# Editing a minibinder against a Streptosporangiaceae UspA domain-containing protein

The target is a UspA domain-containing protein from Streptosporangiaceae.

Target sequence: MTEPRRIVIGYDGSDFSMQALDWAMDEAELRKLSLTLTHAWRWPYGESDDGAKLHLRKAAEHVLHHGADCARACSTIVDVATDLHEGSAAQRLVELSADAELVVVGSRGLSAPARSVIGSVTAAVAARARSPVIIVRGAGPLPVPLHPGPVVVGLKNTTADEVLDFAFHEAALRRLRLRVIHAGYPRLLTWGVAMASLPDPDDSRRACQERLNERLAPWQEKYPEVPVDAAVTMSAPKEALGAAAAKATLIVAGTGRTARRTGRLGVITRSLVRHASCPVAVVAPLEGAEPC

Starting binder: GIEEIARRLRAAIRERDAAAFREAASELRRALEESGGIPESIRESVLEGIRKLAASPPSNPEYEASAARAVFSLLIILRRNR

Modelled complex:
Amino acid sequence: MTEPRRIVIGYDGSDFSMQALDWAMDEAELRKLSLTLTHAWRWPYGESDDGAKLHLRKAAEHVLHHGADCARACSTIVDVATDLHEGSAAQRLVELSADAELVVVGSRGLSAPARSVIGSVTAAVAARARSPVIIVRGAGPLPVPLHPGPVVVGLKNTTADEVLDFAFHEAALRRLRLRVIHAGYPRLLTWGVAMASLPDPDDSRRACQERLNERLAPWQEKYPEVPVDAAVTMSAPKEALGAAAAKATLIVAGTGRTARRTGRLGVITRSLVRHASCPVAVVAPLEGAEPC
Amino acid sequence: GIEEIARRLRAAIRERDAAAFREAASELRRALEESGGIPESIRESVLEGIRKLAASPPSNPEYEASAARAVFSLLIILRRNR
């Protein structure tokens, strides 16, 4: 029997990480999983002054223990564990992700400039993690919005099946609708091109819609309880997904095939992580992927 | 209600607004005394954070962070009690 994986949350005591912790507690309760809070700290002066270094370490422990105490007091999670790491937060989160069900992070941390859009730790984890990563962006709702929106997934022909499976599973866990937005065929509008040689836009859209419906059928069978609204968009993918995020509980996207190797998310997903007004789940293809 | 008072207190701490802090802290103490359904550990943590921060002029960043976290725990439990 494989042991259930844990949910891992990156926690540094900032408002961003506290909002992420709130989300992580919901995920752990919905999935009936244990939670691990991880915090990274670093002695900044190179040479060790044992007394001062111990003091800094104890301050980091205090931050971490406050987060864990909050999770224990505010949730039904059976096991809340802590992980204190001296070194890089990004590296530790990526390491922990190998055995995690899910990693949750805020969009920024304590050291990020107030006006920055996304922290470097968050960007690195989103691209390199071996589990799904949920980035909780901005002030999460406190209180919770009265009317939660759907789970939204951005899909294109090359999107890995794992992205769909995650999106359907989240919608099922939350008893929400799933909205699938497929970036269909290009809108072929070029100056001076003969219009008679272009495909009929309505026929192209219908063909894309049919392929989308076929792609989704296995998941609709696997998750029959999830209501699905699936549409091919004629809009630019960034605009369509951004607008959908404004009314979504969660938006789900893939990392792109080379993200773990290059440390860079695909263009659309990176735009979502930087700009979406709801949390963003970023899902990578399965580990050990065939494209060695 | 108590949720709104808690949000005002967090904002006052973040902005280091002493007058807003004193007003929101006083209101929150009274609201916590009158309310049920708040775990004792959370109520005690909030009151302790308020006390320490009020007693530490000039402002103490560790006490600010601790008080803010305690108030955040209160906001979480209020959300979860709905």

All structures and binding outcomes here come from computational prediction, not from experiment.

## Step 1: R79→N

R79, on binder helix 4, forms salt bridges with target D22 and D26 and rests against V144. With asparagine in its place, the modelled interface deteriorates. The variant cannot be placed reliably on the target, probably because a short, neutral amide cannot replace arginine's pairing with two carboxylates. The starting design remains the parent.

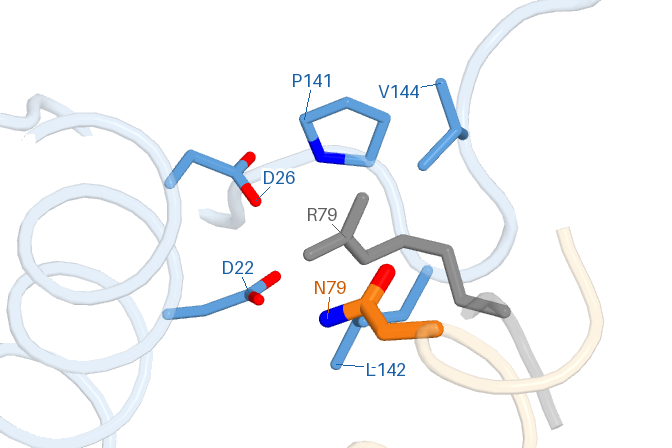
R79→N laid onto the parent's pose near target D22, D26 and V144, with the old side chain gray, the new one orange and target residues blue. Only one of the repeated predictions is pictured each time, with dashes for its possible hydrogen bonds; the text goes by what most predictions agree on, which may be fewer bonds.

## Step 2: R79→F

The same arginine, partner to target D22 and D26, becomes phenylalanine. This edit is predicted to diminish binding, and no dependable binding geometry emerges. Bulk apparently does not substitute for positive charge beside these aspartates, so R79 stays.

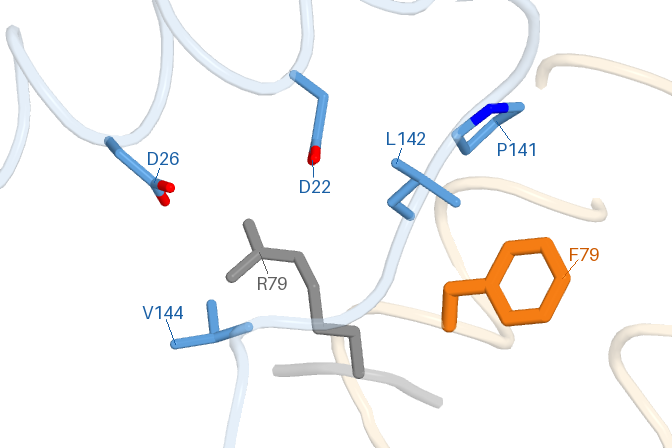
R79→F with target D22, D26, L142 and V144.

## Step 3: E3→R

Binder E3, on helix 1, has no consistent contact with the target, and arginine reverses its charge. The modelled interface deteriorates, leaving the binder's placement uncertain. The contacts do not explain this result, and the parent keeps E3.

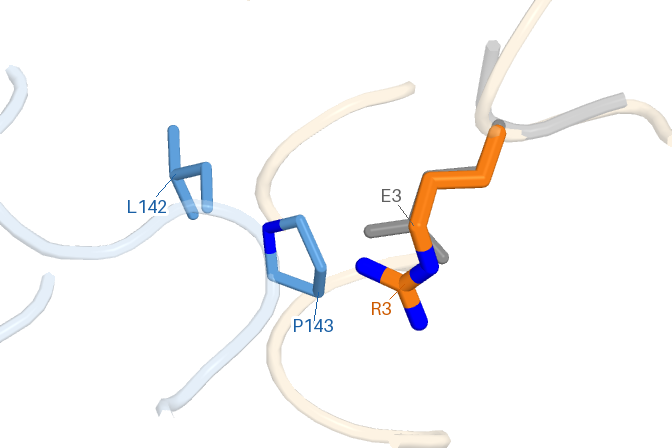
E3→R overlaid on the parent's pose, near target L142 and P143.

## Step 4: S66→E

Glutamate replaces binder S66, a helix 4 residue that only grazes target H66. The edit is predicted to boost binding, and this variant becomes the parent.

Binder E66 makes no lasting target contact, but nearby R69 gains one with target G13. The benefit may be indirect: glutamate favors a helix more than serine does, and it could help orient an arginine one turn away.

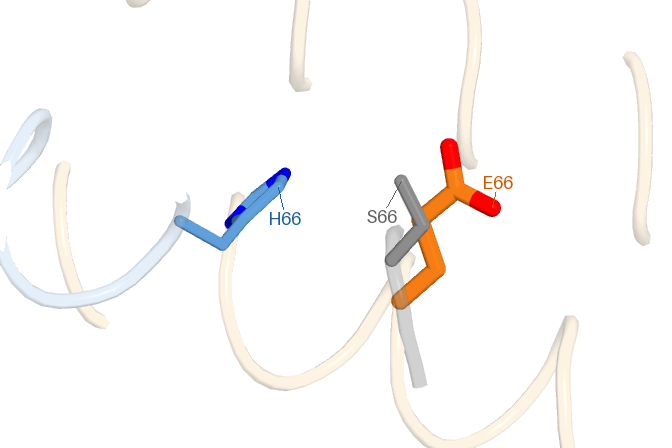
Binder edit S66→E beside target H66.

## Step 5: S73→P

Binder S73, on helix 4, lightly brushes target M18, C70 and C74. When it becomes proline, the modelled interface deteriorates. No trustworthy arrangement of the complex results. Proline lacks the backbone NH needed for helical hydrogen bonding, so it likely distorts the helix that carries most of the contacts. The edit is dropped.

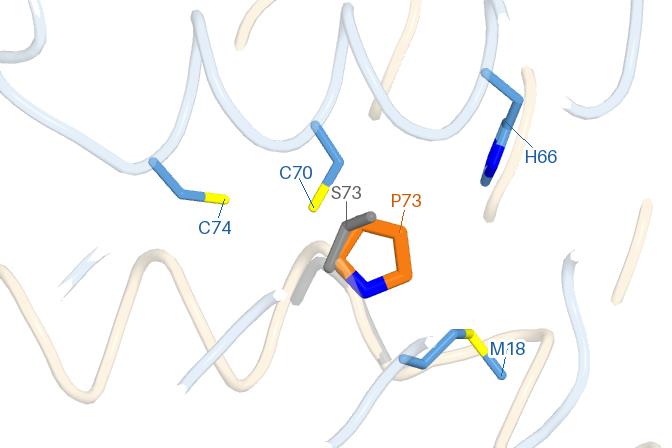
S73→P facing target M18, H66, C70 and C74.

## Step 6: R69→K

Lysine takes the place of binder R69, which lies against target G13, M18 and H66. Predicted binding diminishes sharply, and the binder has no well-defined position. Since the charge is unchanged, the site probably depends on arginine's longer reach or its flat guanidinium group, which can lie against neighboring surfaces. R69 is retained.

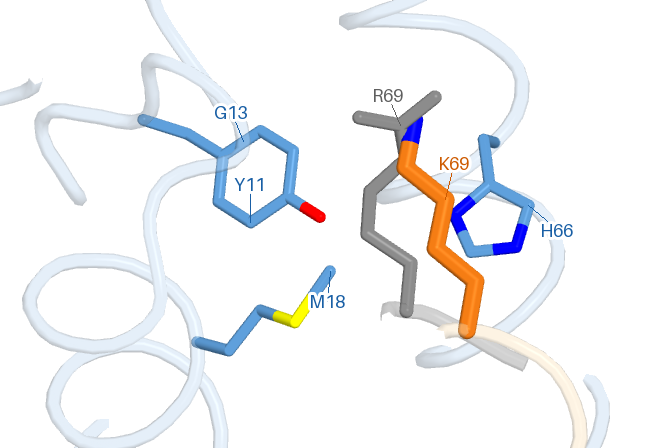
R69→K among target Y11, G13, M18 and H66.

## Step 7: F72→V

F72, on binder helix 4, nestles against target M18, Q19 and L142. Changing it to valine makes the modelled interface deteriorate badly, with no credible docking left to inspect. Valine is likely too short to span the gap between the target's helix and loop, and its β-branched shape suits a helix poorly. The parent keeps F72.

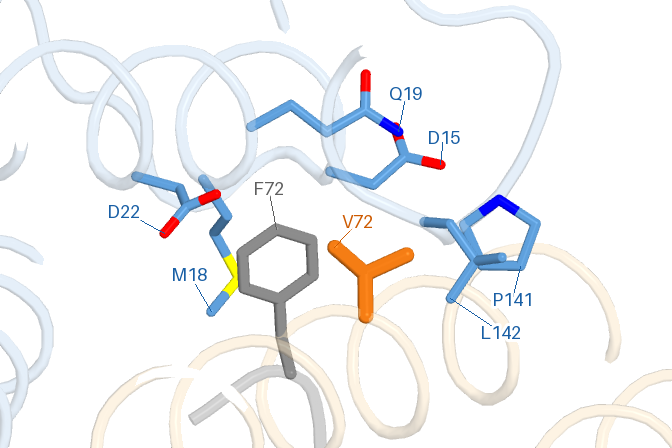
F72→V with target M18, Q19, P141 and L142.

## Step 8: R79→L

Binder R79, still paired with target D22 and D26 in the current parent, becomes leucine. This is predicted to diminish binding greatly, and the variant's placement is unreliable. Amide, aromatic and aliphatic replacements have all fared worse, which points to the lost salt bridges as the shared cause. Arginine stays.

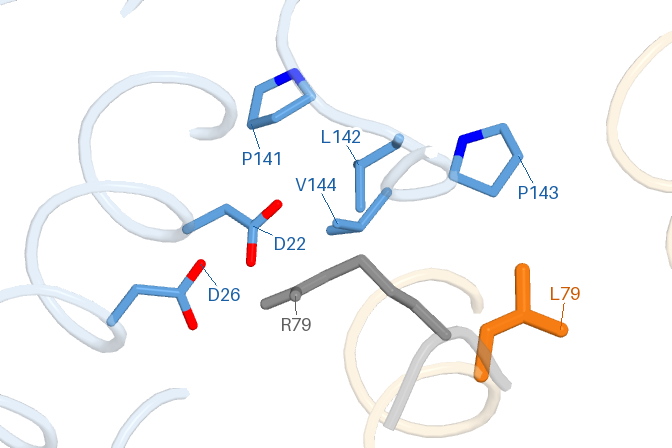
R79→L superimposed on the parent's pose, beside target D22, D26 and P141 through V144.

## Step 9: I76→W

Tryptophan replaces I76 on binder helix 4, where isoleucine sits against target D22, M25 and C74. The modelled interface deteriorates severely, and no convincing complex forms. Isoleucine seems to fill a snug space between target helices that cannot accept an indole ring, so I76 remains.

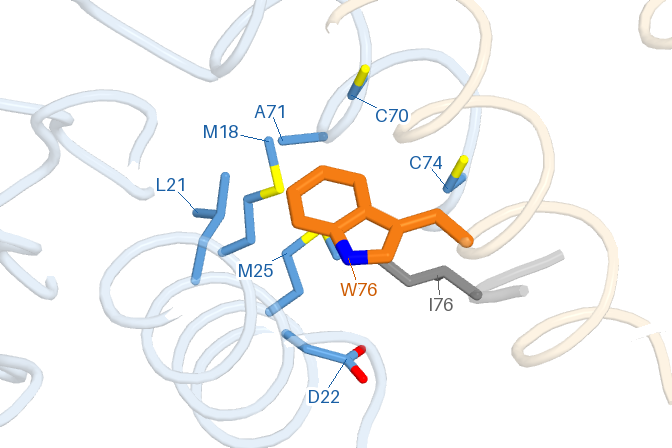
I76→W surrounded by target M18, D22, M25, C70 and C74.

## Step 10: R10→D

On binder helix 1, R10 makes a salt bridge with target D15. Aspartate here is predicted to diminish binding by a wide margin. The new contacts cannot be read with confidence, but the edit would put two negative charges together, making repulsion the likely reason. It is not carried forward.

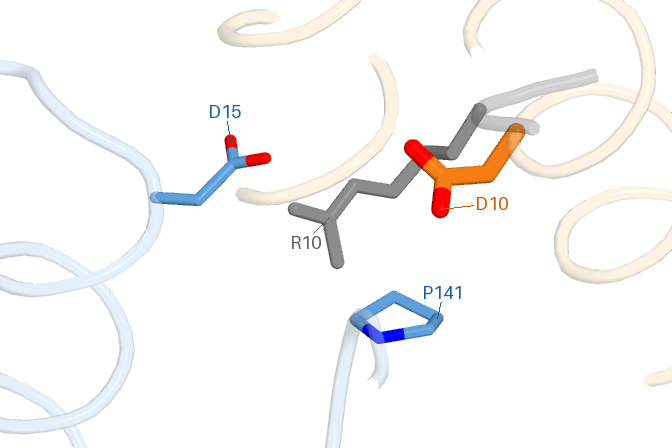
R10→D near target D15 and P141.

## Step 11: R10→H

Binder R10, the salt-bridge partner of target D15, now becomes histidine. The modelled interface improves greatly, and H10 joins E66 in the parent.

H10 hydrogen-bonds to target D15 and also leans on L142. The compact ring probably serves both surfaces, offering a polar partner to the aspartate and a face to the hydrophobic loop. A full salt bridge does not appear necessary here.

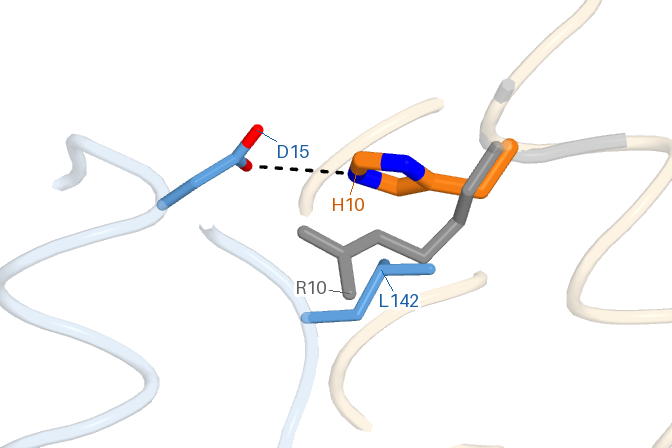
R10→H with target D15 and L142.

## Step 12: I77→W

Binder I77, on helix 4, contacts target C74. Substituting tryptophan is predicted to boost binding, and the edit is carried into the parent.

W77 still contacts C74, while the surroundings shift. Binder R7 trades its packing against target L142 for a hydrogen bond to the P141 backbone. Binder R80 gains a salt bridge with target D22 and contact with M25, and binder F72 and L75 lose touch with target P143. The larger ring may help by subtly reseating the binder.

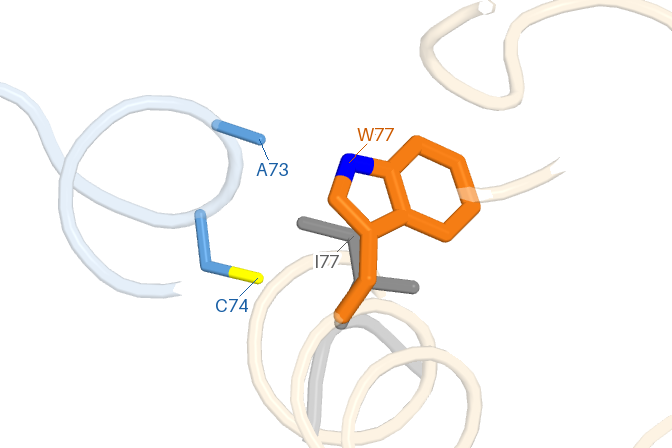
I77→W next to target A73 and C74.

## Step 13: S73→A

Alanine replaces binder S73, which in this parent rests on target C70. The modelled interface is essentially unchanged. Binder A73 keeps that contact, suggesting that small size matters more here than the hydroxyl. The parent retains serine.

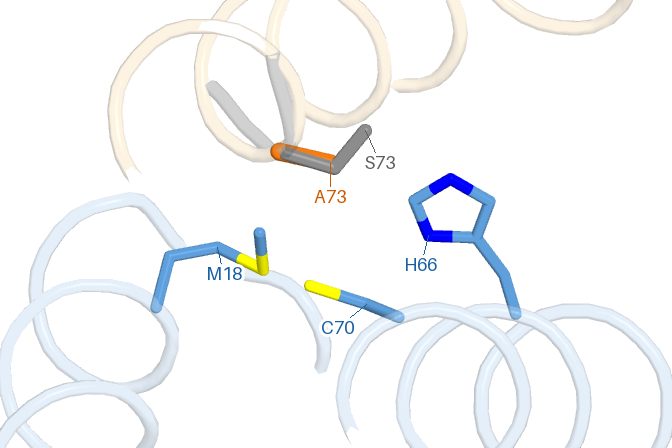
S73→A opposite target M18, H66 and C70.

## Step 14: E66→L

Binder E66, now in glancing contact with target H62, becomes leucine. Predicted binding diminishes steeply, so E66 stays.

L66 finds no stable partner on the target. Binder L75 picks up target L142, but binder R7 loses its hydrogen bond to the P141 backbone. Direct contacts explain little of this. Leucine also favors helices, so glutamate's advantage over both it and serine may owe more to charge than to helix stability.

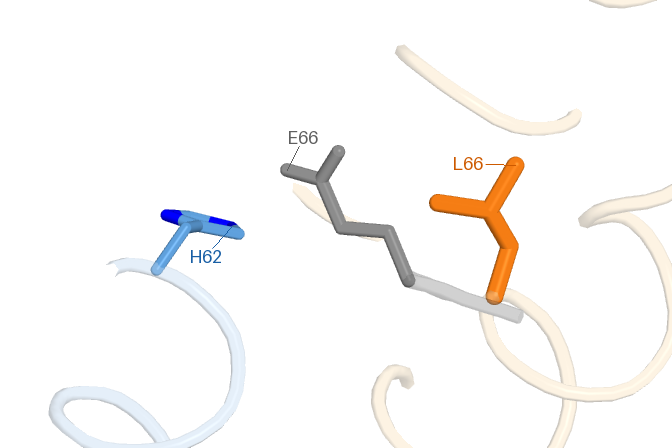
E66→L alongside target H62.

## Step 15: S73→Y

Tyrosine goes in for binder S73, the neighbor of target C70. The modelled interface deteriorates, and the edit is set aside.

Y73 reaches target H66, D69, C70, A73 and C74 and hydrogen-bonds to the D69 backbone. Meanwhile, binder P39 and I42 both lose contact with target A73. The ring probably wedges that part of the binder away, so its local gains come at a cost to the overall fit.

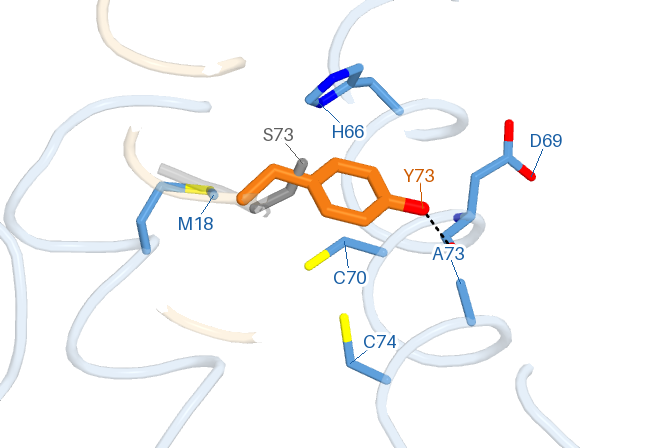
Binder edit S73→Y against target H66, D69, C70, A73 and C74.

## Step 16: F72→M

Methionine replaces binder F72, which now touches target D15, M18, Q19 and P141. Predicted binding holds about level, and the parent keeps phenylalanine.

M72 contacts target M18, P141, L142 and P143, while binder R7 loses its hydrogen bond to P141. Unlike valine, methionine seems long enough to bridge the target's helix and loop, so reach may matter more than aromaticity.

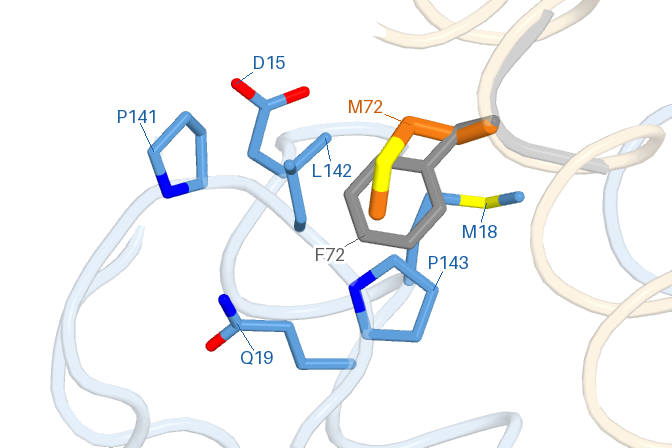
F72→M amid target D15, M18, Q19 and P141 through P143.

## The design with R10→H, S66→E and I77→W

The best design overall is the parent from step 12, whose modelled interface is confidently placed and greatly improved over the start.

Final binder: GIEEIARRLHAAIRERDAAAFREAASELRRALEESGGIPESIRESVLEGIRKLAASPPSNPEYEAEAARAVFSLLIWLRRNR

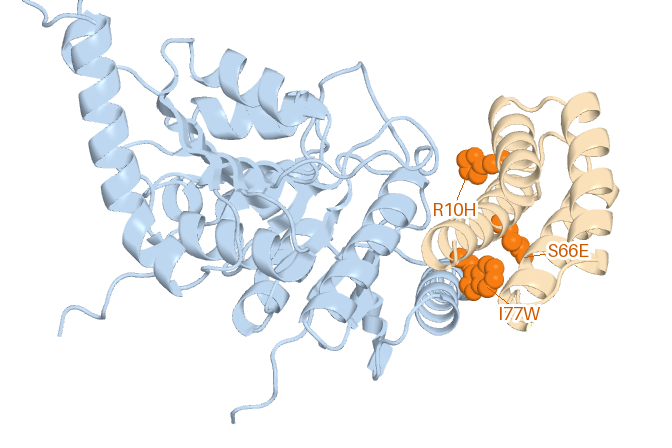
The final complex, with the target pale blue, the binder pale orange and the side chains from R10→H, S66→E and I77→W as orange spheres.

## What this target wants from a binder

The predictions favor an interface carried mainly by binder helix 4, with arginines facing the target's acidic patch. Binder R79 pairs with target D22 and D26. Binder R80, never edited here, pairs with those and E29 and hydrogen-bonds to the C74 backbone.

Along the same helix, they favor arginine at 69 against target G13 and H66, and a long hydrophobic side chain at 72 between target M18 and P141. Binder position 73 suits serine or alanine, and 76 suits isoleucine. Position 77 has room for tryptophan beside target C74. Glutamate is preferred at binder position 66 despite making little direct contact.

On binder helix 1, histidine is favored at 10, where it links target D15 to the loop at P141 in the final model. Binder R14 adds a salt bridge to D15, and R7 hydrogen-bonds to that loop's backbone.

The binder edits predicted to diminish binding mark what to avoid: neutral residues at 79, aspartate at 10, lysine at 69, valine at 72, proline or tyrosine at 73, tryptophan at 76, leucine at 66 and arginine at 3.